Nanobody substitutions against the phosphocarrier protein HPr

The target was the phosphocarrier protein HPr from Desulfovibrionales.

Target sequence: MTFDNQTPGAESGKTESRQVVVANEHGLHARPAGKLAQKAQAFQADILIVHDEQVVDAKSILDVLTLAAGPGEVLEIRATGSDAAEAADVLEALFKNNFEE

Starting nanobody, numbered sequentially along the chain: DVQLVESGGGLVQPGGSLRLSCAASGRISTISALGWFRQAPGKEREFIGAILRTSDLTYYAVSEKGRFTISRDNSKNTLYLQMNSLRPEDTAVYYCAAREKRSLKGIPGEYDYWGQGTLVTVSS

Predicted starting complex, target first:
């Protein structure tokens, strides 16, 4: 098996991964999902939320709601792009602040 | 198989502090999360909090925010519970628990391994 010196598609952006927990009392329902999507939309990066085998677009409130993530569930934020680190920091902080609830 | 052994319990006065330890052994690599529970006489097991084995991500029961801190030392395969500002109602048997699924939920039936417990008594 031979590895290329370059990984196609990976050179154009950096991928950041953060583990977060849903700590707000009622889980990732419409209000926190809306805040997540709104914050994510401020960034150029592609931002995914991963839960087990589900992968959704963090910029889509409807996609985020399909996770049905309850309190105590662990999610992964994957951000790819030139502002991925800042995006990951902002979204991680949003989870840590229980979506300002 | 995973074995969990709690230690550090004892008698402490109200307002005092105590640090509990939980030594983990066996097939620890199968564990994703570890947690602390407690059970006062005549009560159900109550969730305190949990931490991922491989990161500092933690989740606490709402009632325990600010007084209790969970940490771990992976070089010693040990989970800790730092308890401050202890009150008589904190008197309980404290249990260490571990689960294979990557989740920090505080549902006792979802935890795969349990220690035998260590008694903490808070009394004047």
């Amino acid at each position: 098996m031979t590895f290329d010196n370059q990984t196609p598609g990976a050179e154009s952006g950096k991928t950041e991964s953060r583990q977060v927990v849903v700590a707000n009392e009622h889980g990732l329902h419409a209000r926190p999902a809306g805040k997540l999507a709104q914050k994510a939309q401020a960034f150029q990066a592609d931002i995914l939320i991963v839960h087990d085998e589900q992968v959704v677009d963090a910029k889509s409130i409807l996609d985020v709601l399909t996770l049905a993530a309850g309190p105590g569930e662990v999610l992964e934020i994957r951000a790819t792009g030139s502002d991925a680190a800042e995006a990951a920091d902002v979204l991680e902080a949003l989870f840590k602040n229980n979506f300002e609830e | 198989d995973v074995q969990l052994v709690e230690s550090g319990g004892g008698l402490v006065q109200p307002g005092g502090s105590l640090r509990l330890s939980c030594a983990a052994s066996g097939r620890i690599s199968t564990i994703s999360a570890l947690g602390w529970f407690r059970q006062a006489p005549g009560k159900e097991r109550e969730f305190i909090g949990a931490i991922l084995r491989t990161s500092d991500l933690t989740y606490y029961a709402v009632s325990e925010k600010g007084r209790f801190t969970i940490s771990r030392d992976n070089s010693k395969n040990t989970l800790y519970l730092q308890m401050n500002s202890l009150r008589p109602e904190d008197t309980a048997v404290y249990y260490c628990a571990a689960r294979e699924k990557r989740s920090l939920k505080g549902i006792p039936g979802e935890y795969d391994y349990w220690g035998q417990g260590t008694l903490v008594t808070v009394s004047s």

All structures and binding outcomes here were computed, and none was measured.

The first mutant changed T to S at position 30, a CDR1 residue with no steady hold on the target. Predicted affinity stayed about level, so the starting design remained the running best. Serine made no lasting contact either, which probably explains the indifference, although binder R102 lost its hydrogen bond to target Q19.

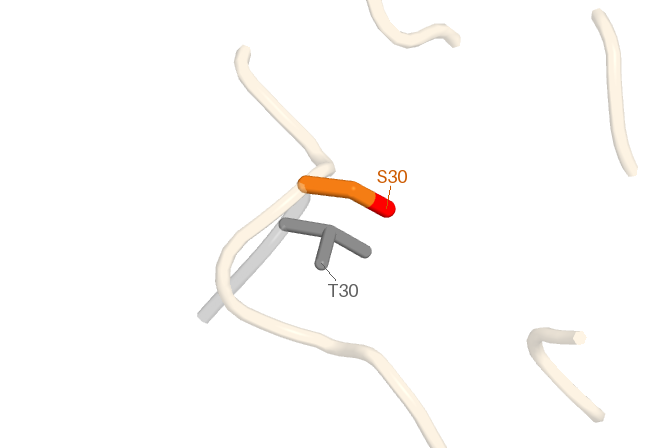
T to S at position 30, with no target residue near enough to draw; close-ups show the old side chain in gray, the new in orange and target residues in blue. Only one of the repeated predictions is pictured each time, with dashes for its possible hydrogen bonds; the text follows the consensus of the predictions, so the two can differ.

In CDR3, K to R at position 105 replaced a lysine that lay against target G72 and E73 and formed a salt bridge with E73. This was predicted to boost binding, and the mutant became the running best. Arginine kept those contacts and added a backbone-to-backbone hydrogen bond with target G72, while binder S103 gained a hydrogen bond to E73. It may have seated the loop better along this target strand.

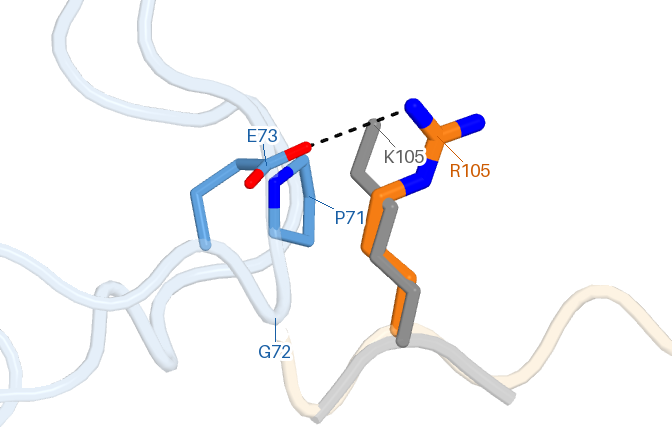
K to R at position 105, beside target P71, G72 and E73.

Three substitutions came together next: Y to W at position 59, S to Y at 103 and L to T at 104. On the target, the tyrosine had touched V21, A23 and G72, the serine had bonded to E73, and the leucine had covered V21 and V74 while pairing backbones with G72. Predicted affinity fell sharply. The mutant could not be placed reliably, and no single substitution could be blamed.

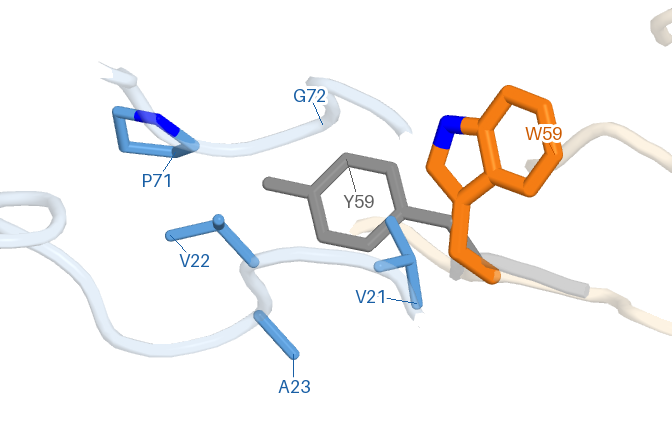
Y to W at position 59, overlaid on the earlier design's pose, with target V21, A23, P71 and G72.

R to H at position 105 exchanged the arginine that engaged target G72 and E73. The result was a far poorer predicted binder, with no trustworthy binding geometry. Histidine is shorter and mostly neutral, so it may have been a poor partner for the E73 carboxylate.

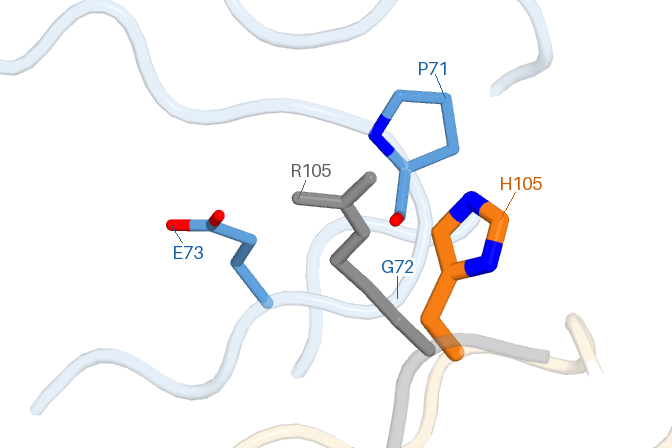
R to H at position 105, near target P71, G72 and E73.

The same arginine, with its salt bridge to target E73, was the site of R to M at position 105. This was predicted to diminish binding greatly, and the complex was left uncertain. Methionine has length but lacks a hydrogen-bond donor at its tip, suggesting that reach alone was insufficient.

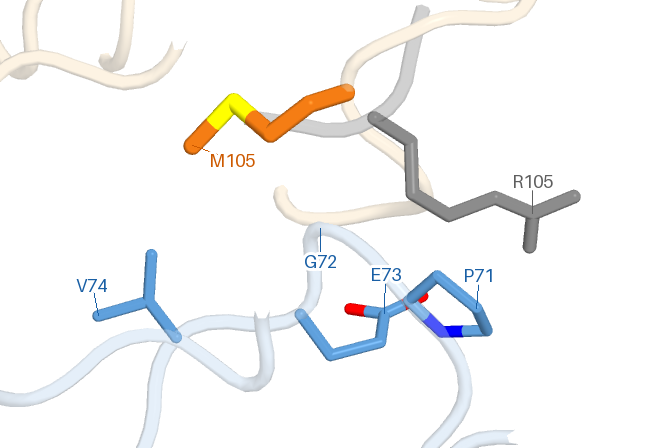
R to M at position 105, overlaid on the earlier design's pose, with target P71 through V74.

In CDR2, Y to R at position 59 replaced the ring resting on target V21, A23 and G72. Predicted affinity fell. Arginine reached target V21, P71 and G72, and binder V62 met target E25. However, binder K101 lost a salt bridge to target D52, S103 its bond to target E73, and R105 its backbone bond to target G72. A flexible, charged chain probably fitted this largely nonpolar patch less well than a ring.

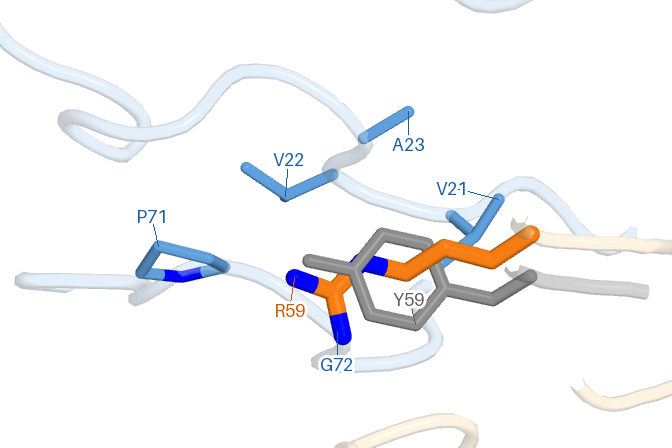
Y to R at position 59, with target V21, A23, P71 and G72.

Another mutant combined K to R at position 101, R to G at 102 and S to A at 103. The old residues had contacted target D52, V74 and E73, respectively. It was a much poorer predicted binder, and no dependable interface emerged. Losing the serine hydroxyl or loosening the loop with glycine could have contributed, but the effects were not separated.

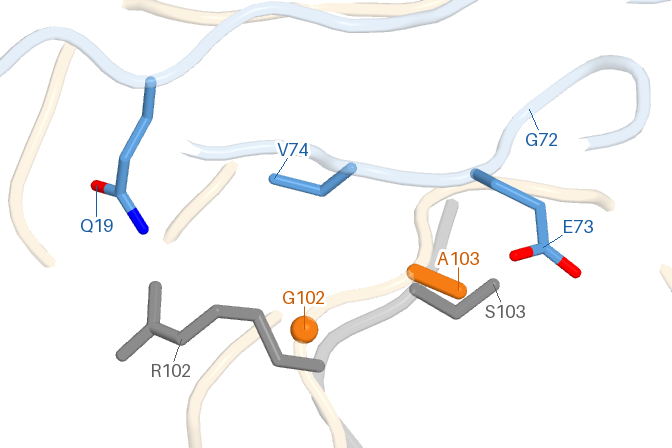
S to A at position 103 and R to G at 102, with target Q19, G72, E73 and V74.

L to G at position 52, T to D at 58 and L to F at 104 were also tried together. Binder L52 had touched target V74, T58 had grazed target V21, and L104 had covered both valines. The set was predicted to diminish binding severely. With no credible placement to inspect, disrupted packing around the valines was only a plausible explanation.

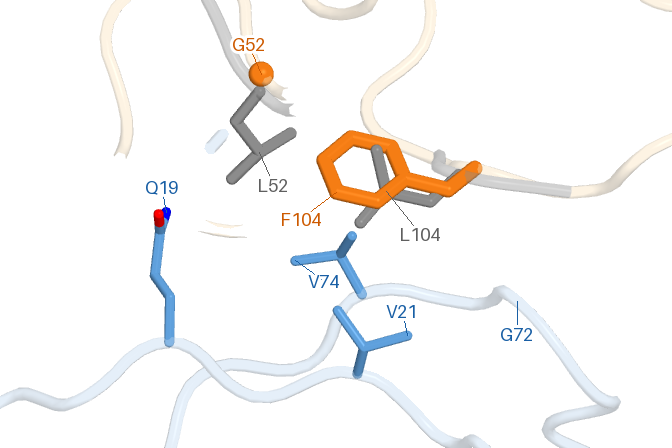
L to F at position 104 and L to G at 52, with target Q19, V21, G72 and V74.

Y to N at position 59 revisited the tyrosine over target V21, A23 and G72. Predicted affinity fell steeply, and the nanobody's position became uncertain. Asparagine was probably too small and polar to cover that surface.

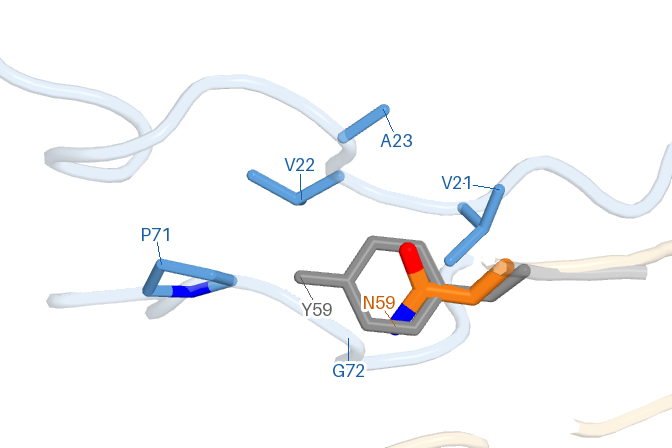
Y to N at position 59, near target V21, A23, P71 and G72.

Y to I at position 59 put a branched aliphatic residue in place of the ring on that same patch. This too was a far poorer predicted binder, lacking a convincing docked arrangement. Hydrophobicity alone seemed inadequate, and arginine's smaller penalty suggested that reach mattered as well.

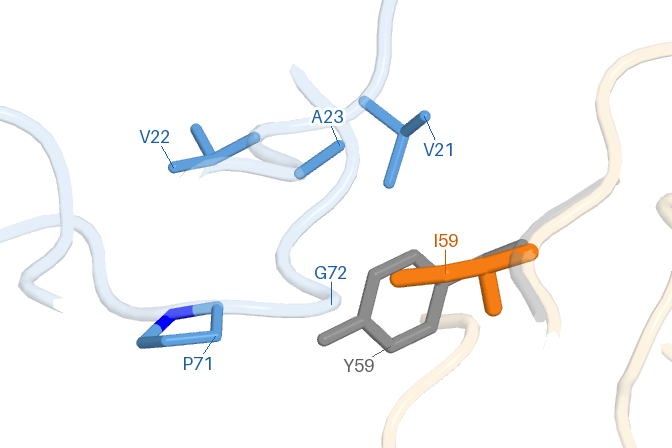
Y to I at position 59, alongside target V21, A23, P71 and G72.

L to E at position 104 changed the leucine that sat on target V21 and V74 and shared a backbone hydrogen bond with G72. A large fall in predicted affinity followed. New contacts could not be assigned, but burying a carboxylate against two valines would likely be costly.

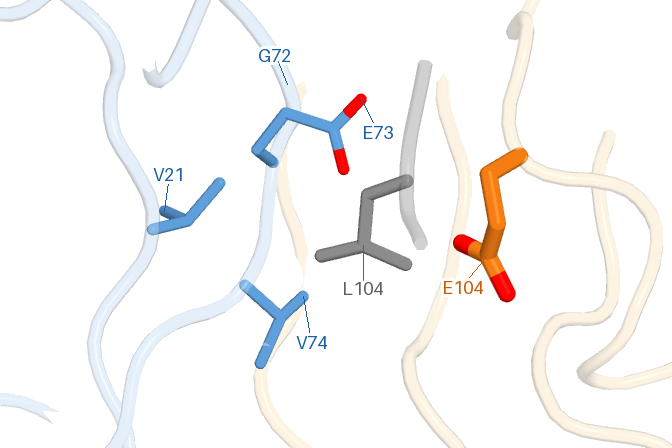
L to E at position 104, overlaid on the earlier design's pose, with target V21, G72, E73 and V74.

E to K at position 100 reversed the charge of a CDR3 residue that had no stable target contact. The mutant was a better predicted binder and became the running best, carrying K100 and R105. Lysine also made no steady contact, so contacts did not explain the gain. A more positive loop might have suited a site containing target D52 and E73.

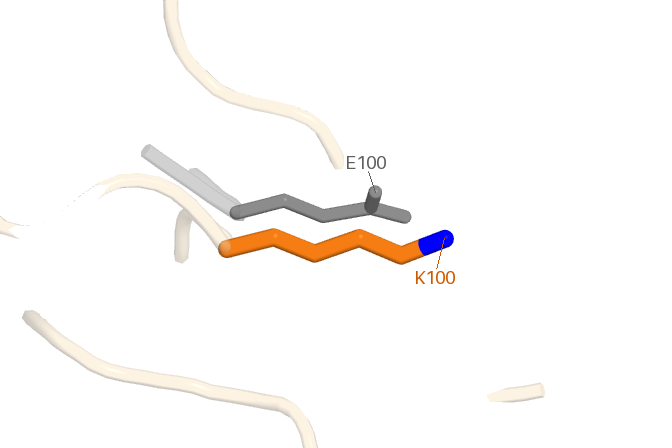
E to K at position 100, with no target residue close enough to show.

On that background came R to L at position 102, I to K at 107 and P to E at 108. The arginine had touched target V74 and, in this design, hydrogen-bonded to target Q19; the other two had no persistent contacts. Predicted affinity rose, and all three substitutions joined the running best. L102 kept the valine contact without the hydrogen bond, K107 and E108 remained unengaged, and R105 stopped packing against target G72 and E73. Leucine against valine is a reasonable match, but the gain belonged to the set.

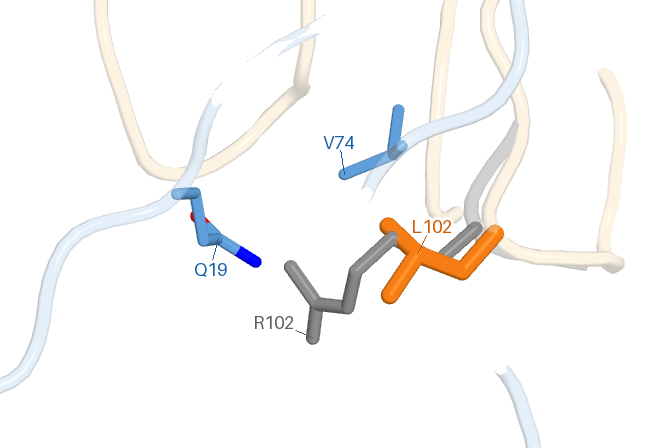
R to L at position 102, with target Q19 and V74.

N replaced L at position 57, where the CDR2 leucine had spanned target Q19, V20, V21 and V74. This was predicted to diminish binding substantially. Asparagine hydrogen-bonded to the Q19 backbone but packed only against V21, which binder Y59 no longer touched. The new bond apparently could not repay the lost nonpolar coverage.

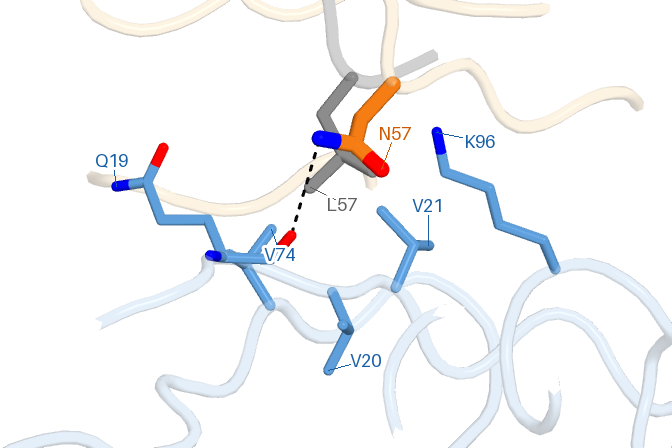
L to N at position 57, with target Q19, V20, V21 and V74.

S to R at position 103 swapped the serine that hydrogen-bonded to target E73. Predicted affinity fell a long way, leaving no well-defined complex. Despite its complementary charge, arginine may have been too bulky here.

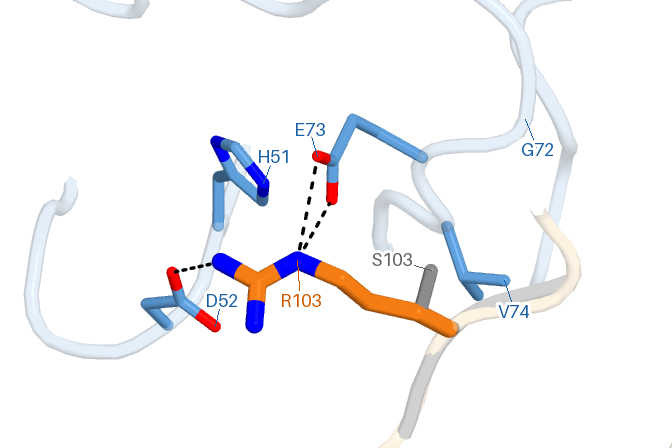
S to R at position 103, near target D52, G72, E73 and V74.

S to Q at position 55, L to W at 57 and S to T at 103 formed another mutant. Binder S55 had only brushed target Q19, L57 had covered target Q19 through V21 and V74, and S103 had bonded to target E73. It was a much poorer predicted binder. Q55 and W57 both hydrogen-bonded to target Q19, W57 extended to target E92, F95 and K96, and T103 bonded to target G72 and E73. Yet positions 57 and 104 lost target V74, Y59 lost target V21, and R105 lost its backbone bond to target G72. The added contacts seemed to come at the expense of the central ones, with no substitution isolated as the cause.

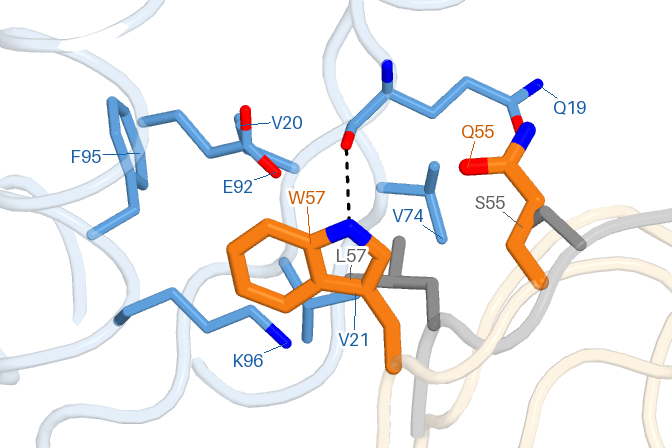
L to W at position 57 and S to Q at 55, with target Q19, V21, V74, E92, F95 and K96.

R to Q at position 105 changed an arginine whose only steady contact by then was its backbone bond to target G72. Predicted affinity was essentially unchanged, and the running best kept arginine. Glutamine preserved that bond, lay against target G72 and E73, and bonded to the P71 backbone, while binder S103 lost its bond to target E73. A long polar chain apparently sufficed without a charge, though histidine and methionine had been tested in a different background.

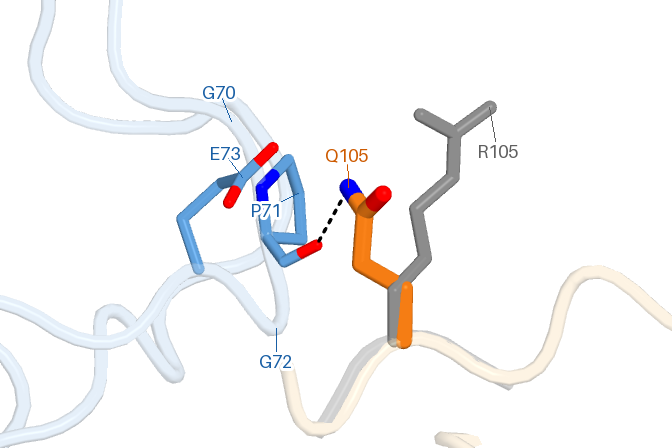
R to Q at position 105, with target G70 through E73.

The best design overall carried K100, L102, R105, K107 and E108. It was a far better predicted binder than the start, with a confidently modelled interface.

Its sequence: DVQLVESGGGLVQPGGSLRLSCAASGRISTISALGWFRQAPGKEREFIGAILRTSDLTYYAVSEKGRFTISRDNSKNTLYLQMNSLRPEDTAVYYCAARKKLSLRGKEGEYDYWGQGTLVTVSS

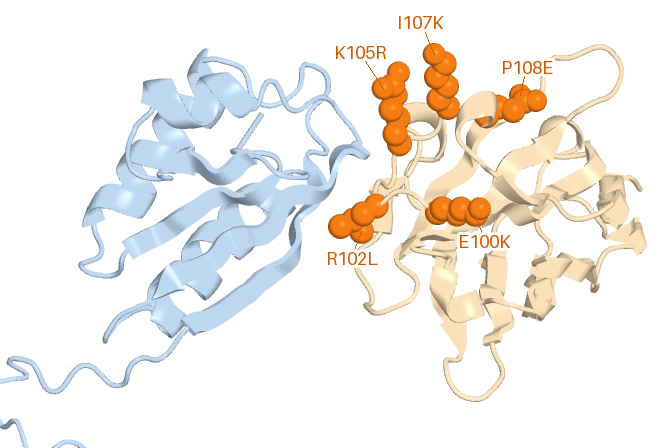
The whole final complex, with the target pale blue, the binder pale orange and side chains that differ from the start as orange spheres.

The predictions favored a binder that covered target V21 and V74 with nonpolar side chains. Leucines at binder positions 57 and 104 each reached both valines, L102 added to the cover on V74, and Y59 extended over target V21, A23, P71 and G72. Beside that patch, they favored backbone hydrogen bonds from binder positions 104 and 105 to target G72, a small hydroxyl residue at 103 facing target E73, and a long polar residue such as arginine or glutamine at 105. Lysine was preferred to glutamate at binder position 100, even without steady contact.

They disfavored asparagine at binder position 57, any tested replacement for Y59, a bulky arginine at 103, a negative charge at 104, and histidine or methionine at 105. Extra hydrogen bonds did not rescue predicted binding when packing on the two valines was lost.